# Designing a minibinder against ribosomal protein L22

The chemical problem at this site is to cover small nonpolar patches that lie among long, positively charged side chains. Lysine and arginine offer both a charged tip and a greasy stem, so a binder has to reconcile packing with charge. The target was 60S ribosomal protein L22 from unclassified Candidatus Bathyarchaeota, possibly a single domain of it. All structures and effects on binding described here came from calculation rather than experiment.

Target sequence: MQSLIIEISELRDRDGDQKVKDLTDFLKDRVKAKINVSGTGITLRYEEGRAPSKAYLRVLLRKFLHKAELKEQFRVISGKENTFIIKERKRVELEEE

Starting 63-residue minibinder: QNFVELSPEKLEQYKDKRPILRRILRYWQNDEFEKGERLKKRFAEENGYSIQEVEALFFLFGQ

Computed backbone of the complex, before any changes:
Amino acid sequence: MQSLIIEISELRDRDGDQKVKDLTDFLKDRVKAKINVSGTGITLRYEEGRAPSKAYLRVLLRKFLHKAELKEQFRVISGKENTFIIKERKRVELEEE
Amino acid sequence: QNFVELSPEKLEQYKDKRPILRRILRYWQNDEFEKGERLKKRFAEENGYSIQEVEALFFLFGQ
Repeated sequence: MQSLIIEISELRDRDGDQKVKDLTDFLKDRVKAKINVSGTGITLRYEEGRAPSKAYLRVLLRKFLHKAELKEQFRVISGKENTFIIKERKRVELEEE
Repeated sequence: QNFVELSPEKLEQYKDKRPILRRILRYWQNDEFEKGERLKKRFAEENGYSIQEVEALFFLFGQ
């Protein structure tokens, strides 16, 4: 059994549990995996040999952000091996130009 | 609404569909999400796939 982690603590903190549920529902229709939700992340558990590529999962996460109109607030970054992070974007400030 | 398994007949069709699936995926990779969605919808209609079946094809293609 392989697993992949999507860290969602910032998503939950900003937009609440419903948005985490929306992401989970989006994934349930698009991947064959056991999905467990914790306070900090979503764990996808795959049967051996049935995992999506990391590149494909990144596409799915970016599609979700687009569909949910969250691209302005979040981006997907790679964490350590088999981990993605849905990371809140910094606001542009005068000193950060 | 959960992931669906493809029938053997539709799995056999998959081999001929790889070029169009790659084109759709490339749109999504390049943030051209609406173009990718329009082409995905057309693909589903032309081939008689449900939306869930198309998602299963992309899961298979993206392994």

A script chose the substitutions and made each mutant from the running best, against which it was then compared.

## L25->E and F59->W

The mutant carrying L25->E and F59->W was predicted to bind worse. L25, in the binder's first helix, had packed against target Y56 and V59, whereas glutamate found no lasting partner. In the third helix, F59 had rested on target V31, K32 and P52. Tryptophan reached further, to target Y46, A51 and Y56, and hydrogen-bonded to target R50 and S53. However, the pose shifted, loosening binder F3 from target R30 and V31 and breaking the salt bridge from binder E5 to target K32. The starting design was kept.

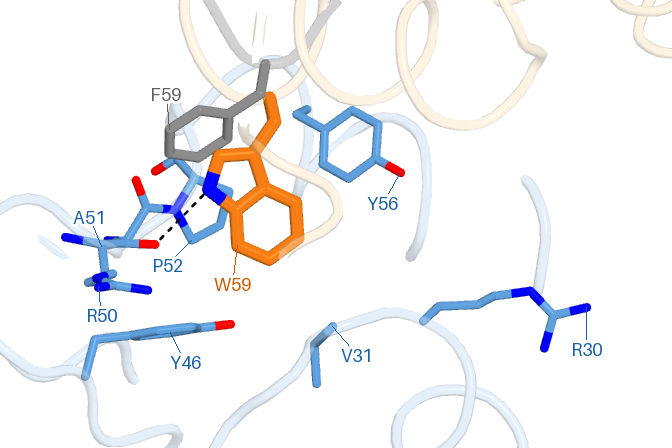
F59->W near target V31, Y46, P52 and Y56, with the old binder laid onto the new pose (old side chain gray, new orange, target blue). Throughout, dashed lines are the polar contacts of just the one model drawn; the text follows the consensus of the predictions, so the two can differ.

## E37->K and F59->M

E37->K with F59->M was computed to be strongly unfavorable. Reversing the charge at position 37, in the second helix, removed a salt bridge to target K63. Methionine kept only target K32 from the patch that F59 had covered, perhaps because a flexible chain makes a poorer lid than a flat ring.

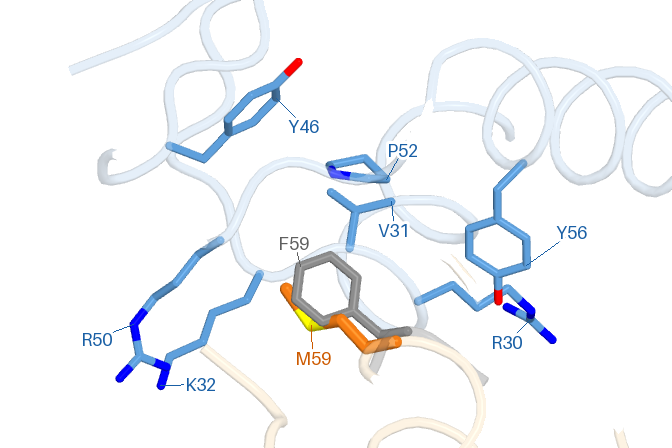
F59->M beside target V31, K32 and P52.

## F33->D and E55->Q

The calculation heavily disfavored F33->D with E55->Q, and no reliable complex emerged. F33, in the second helix, had lain against target R62, K63 and H66, while E55, in the third, had formed a salt bridge with target R30. Aspartate suits those neighbors in charge but lacks the ring's packing surface, and glutamine cannot form an ion pair. Either loss could have been responsible.

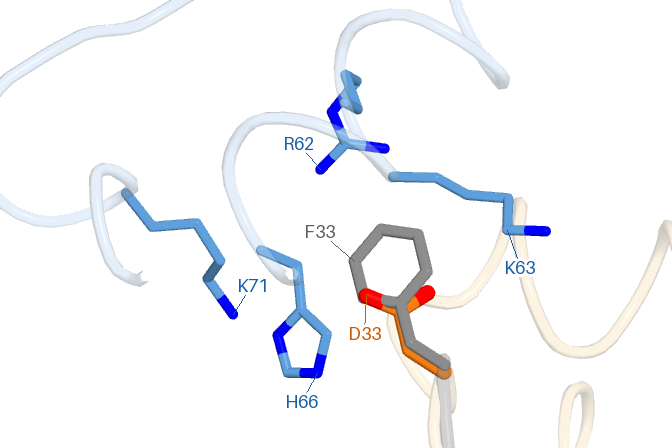
F33->D near target R62, K63 and H66, laid onto the earlier pose.

## Q1->E and W28->F

Together, Q1->E and W28->F were predicted to diminish binding sharply. The model could not place this mutant with confidence. The terminal Q1 had only grazed target K28, but W28, in the first helix, had packed on target V59 and K63. The smaller ring may have covered that surface inadequately, although it was not tested alone.

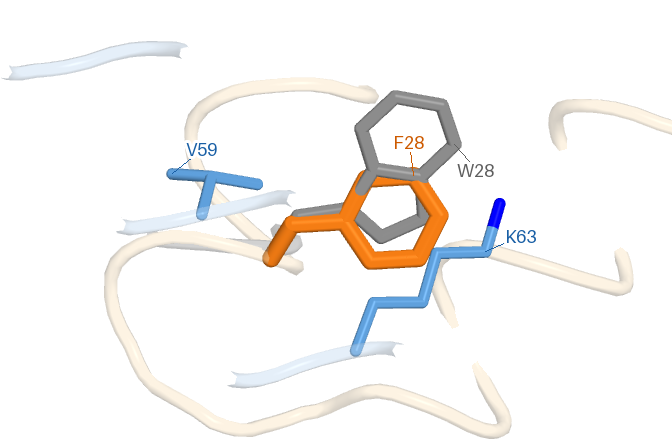
W28->F beside target V59 and K63.

## E34->D and F58->L

E34->D with F58->L was predicted to stabilize the complex, and this mutant became the running best. In the third helix, leucine packed on target Y56, which F58 had scarcely reached. In the second, the shorter acid gave up a hydrogen bond to target H66, and binder L25 also left target V59. A better fit against the tyrosine plausibly outweighed those losses.

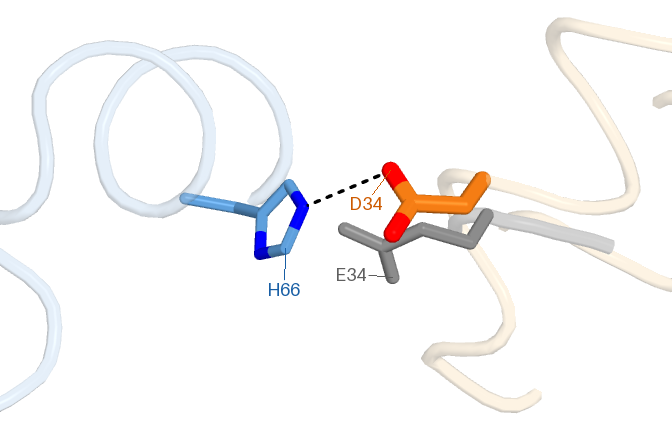
E34->D beside target H66.

## Q29->M and L58->Y

The pair Q29->M and L58->Y was predicted to bind far worse. At position 29, in the first helix, methionine brushed target V59 and R62 just as glutamine had. Tyrosine, like leucine, packed on target Y56. These similar contacts explain little, although binder F3 did lose its backbone hydrogen bond to target K28.

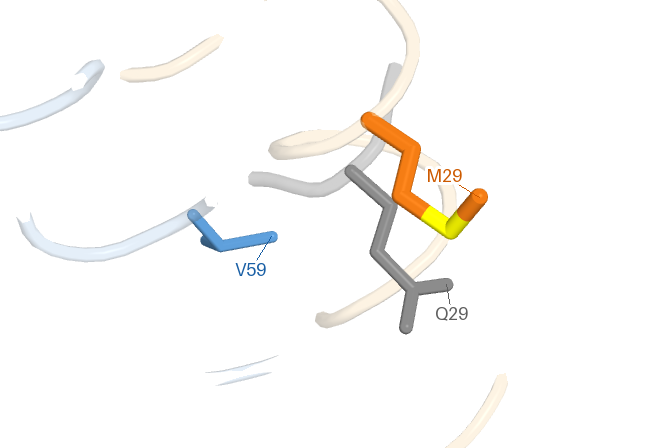
Q29->M near target V59.

## E37->L and F59->H

A large destabilization was predicted for E37->L with F59->H, which had no dependable pose. Leucine could not replace the salt bridge from E37 to target K63. Histidine put a smaller, more polar ring where F59 had covered target V31, K32, P52 and Y56, probably a poor match for that largely nonpolar surface.

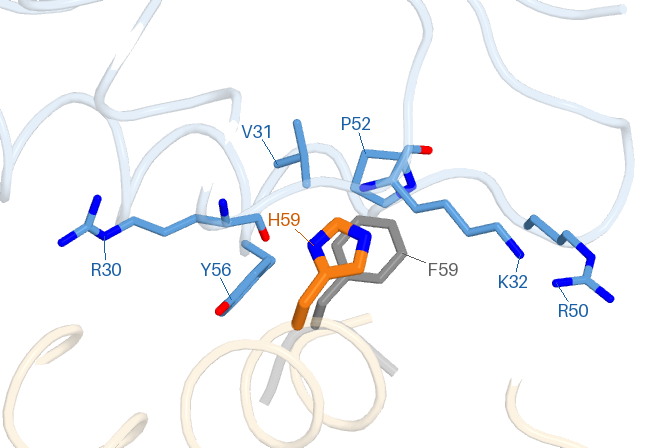
F59->H near target V31, K32, P52 and Y56, laid onto the earlier pose.

## D31->G and F59->Y

D31->G with F59->Y left predicted binding about the same, so neither was adopted. Glycine removed a salt bridge between the binder's loop and target R62. Tyrosine preserved the packing of F59, extended it to target R50, and hydrogen-bonded to the backbone of target K32 and R50. The changes may have offset each other, or both may have mattered little.

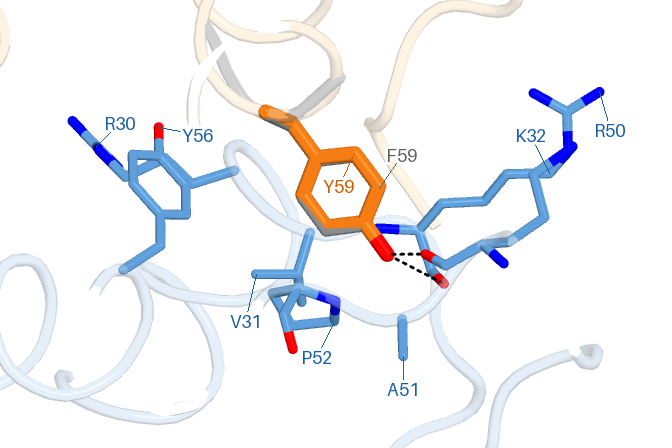
F59->Y among target V31, K32, R50, P52 and Y56.

## F3->L and Q63->E

F3->L with Q63->E was strongly disfavored by the calculation and yielded no trustworthy pose. F3, in the N-terminal loop, had packed along target R30, V31 and K32 while its backbone bonded to target K28. The C-terminal Q63 had only skimmed the target loop from R50 to S53. Losing the ring seems the likelier cause, but the added charge cannot be excluded.

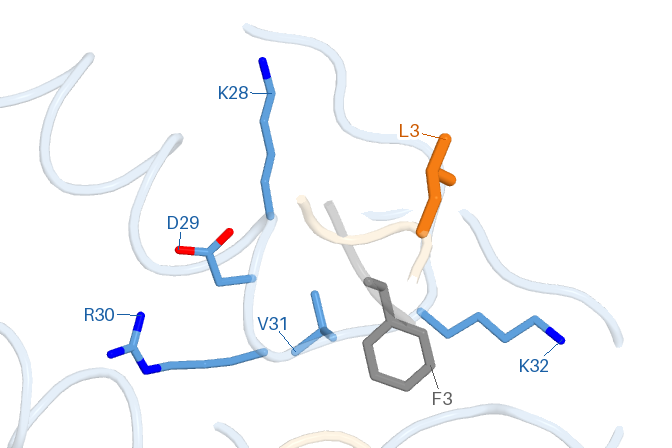
F3->L along target K28 to K32, laid onto the earlier pose.

## L25->I and Q29->R

L25->I with Q29->R was predicted to boost binding, and both were carried forward. Isoleucine retained leucine's contact with target Y56. Where glutamine had made only glancing contact, arginine packed on target V59 and gained a backbone-mediated hydrogen bond with target R62. Its long stem may have been useful despite the positive surroundings.

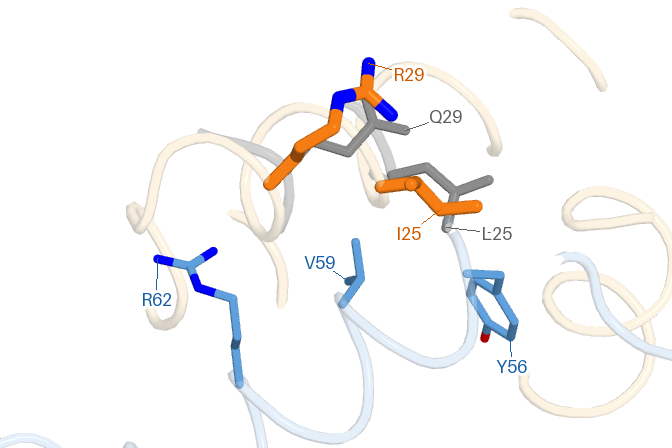
Q29->R and L25->I near target Y56, V59 and R62.

## L58->R and F59->I

Combining L58->R and F59->I was computed to be highly unfavorable, with no convincing placement of the binder. L58 by then lay only lightly against target Y56, while F59 still covered target V31, K32, P52 and Y56. Adding positive charge near a basic surface and removing the neighboring ring could both have hurt.

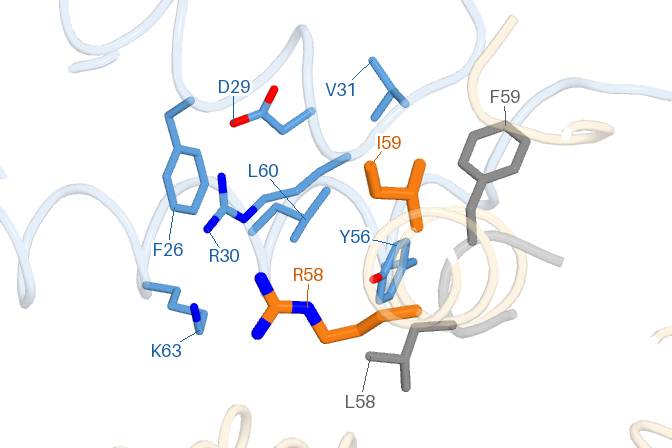
F59->I and L58->R near target R30, V31 and Y56, laid onto the earlier pose.

## D34->L and E55->D

The mutant with D34->L and E55->D was predicted to bind worse. Leucine lost the faint contact that D34 had with target H66. D55 still touched target R30 but no longer formed the salt bridge, suggesting that this acid needs glutamate's reach. Binder R29 also came away from target V59.

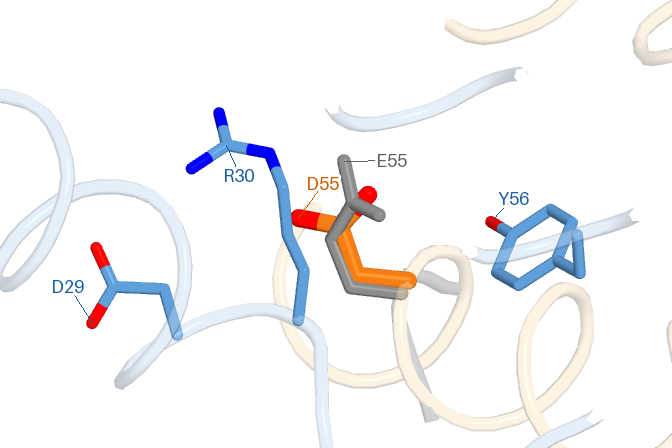
E55->D near target D29, R30 and Y56.

## F3->L and L58->Y

F3->L with L58->Y was predicted to destabilize the complex greatly. L3 held only target R30, losing the packing on target V31 and K32 and the backbone bond to target K28. Y58, like L58, scarcely met target Y56. Binder E5 parted from target K32, and binder I25 from target Y56. Each substitution had appeared in an earlier disfavored pair, so the blame remains shared.

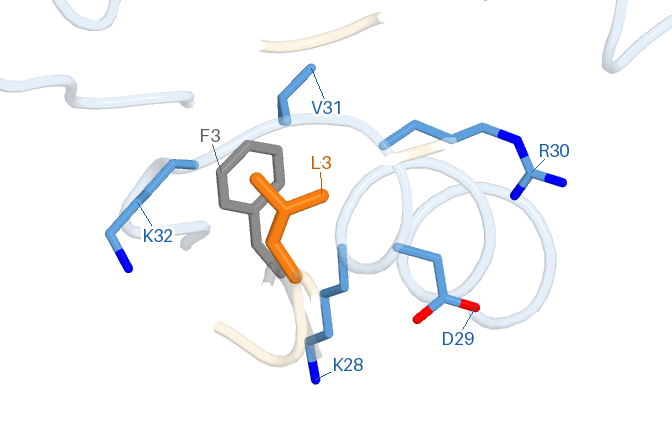
F3->L along target K28 to K32.

## W28->Q and F59->L

Predicted binding diminished steeply with W28->Q and F59->L. Glutamine kept target V59 but lost target K63, and leucine kept target V31, P52 and Y56 but lost target K32. Each smaller side chain thus let go of a lysine, consistent with aromatic faces being well suited to lysine stems. A new salt bridge from binder E5 to target R50 did not make up the difference.

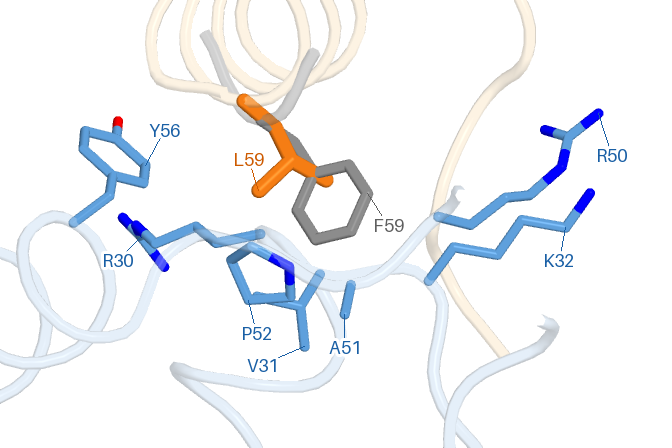
F59->L among target V31, K32, P52 and Y56.

## N2->K and L58->F

N2->K with L58->F was predicted to bind much worse. N2, in the N-terminal loop, had packed on target D29, but lysine hardly touched it despite the complementary charge. Phenylalanine remained as marginal against target Y56 as leucine had been. Binder F3 again lost its backbone bond to target K28, hinting at a displaced N-terminal segment.

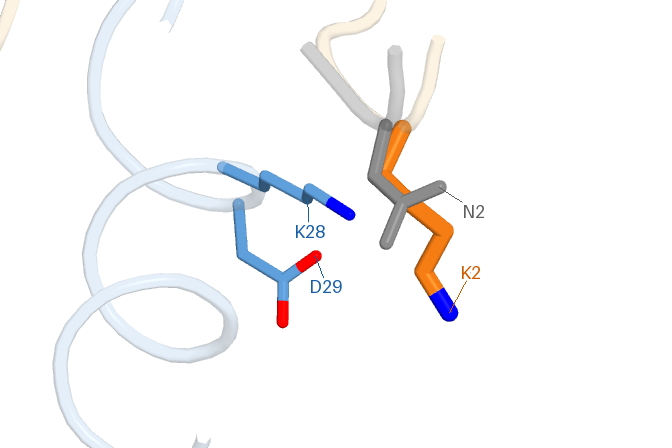
N2->K beside target K28 and D29.

## I25->L and G62->A

The calculation favored I25->L with G62->A, making this mutant the running best. The restored leucine still packed on target Y56. Near the end of the third helix, G62 had offered a backbone hydrogen bond to target S53, whereas alanine packed on target Y56. Binder Q63 settled against target S53, although binder R29 left target V59. The added methyl group may have filled a gap and steadied the helix.

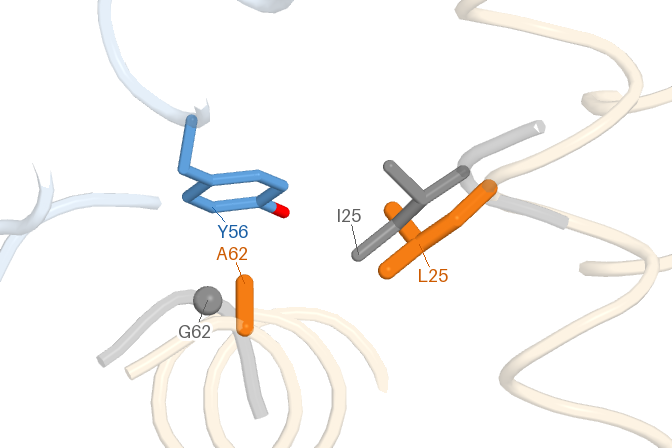
G62->A and I25->L beside target Y56.

## N2->Q and E5->R

N2->Q with E5->R was computed to be roughly neutral and was not kept. Glutamine lost the hydrogen bond from N2 to target D29 and most of its packing on target K28 and D29. Arginine, in the same loop, abolished the salt bridge to target K32. Binder Q52 gained contact with target D29, but the contacts do not clearly explain this tolerance.

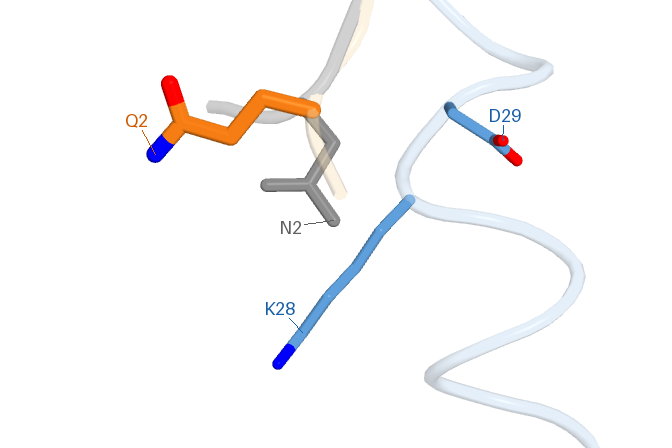
N2->Q beside target K28 and D29.

## The resulting design

The best design overall carried Q29->R, E34->D, F58->L and G62->A. It was predicted to bind far better than the start, with a confidently modelled interface in which D34 hydrogen-bonded to target H66.

Final sequence: QNFVELSPEKLEQYKDKRPILRRILRYWRNDEFDKGERLKKRFAEENGYSIQEVEALLFLFAQ

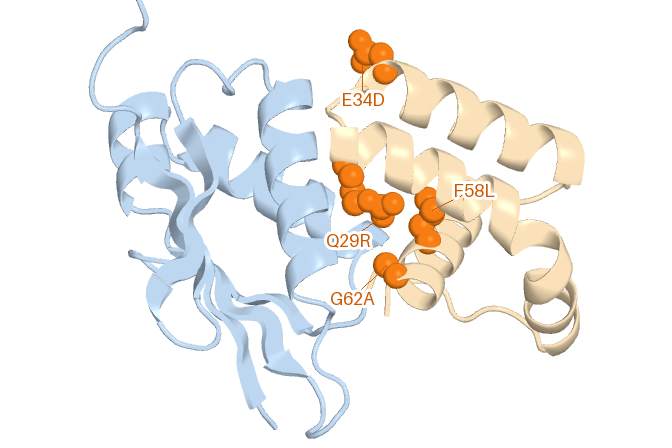
The final complex, with the target pale blue, the binder pale orange and side chains that differ from the start as orange spheres.

## What this target wants

Because substitutions came in pairs, preferences at single positions are inferences. The predictions favored an aromatic framework in the binder: F3 along target R30 to K32, W28 on target V59 and K63, F33 against target R62, K63 and H66, and F59 over target V31, K32, P52 and Y56. Tyrosine was the only replacement at position 59 that appeared without a net penalty.

Around target Y56, the calculation favored aliphatic binder residues: leucine or isoleucine at 25, leucine at 58 and alanine at 62. It also favored keeping binder E37 and E55 opposite target K63 and R30, and accepted arginine at binder position 29. The salt bridges from binder E5 and D31 appeared more negotiable.

The predictions argued against shrinking the aromatic anchors, placing a ring or arginine at binder position 58, removing or shortening the two key glutamates, and gaining local contacts at the cost of the N-terminal segment's hold on the target.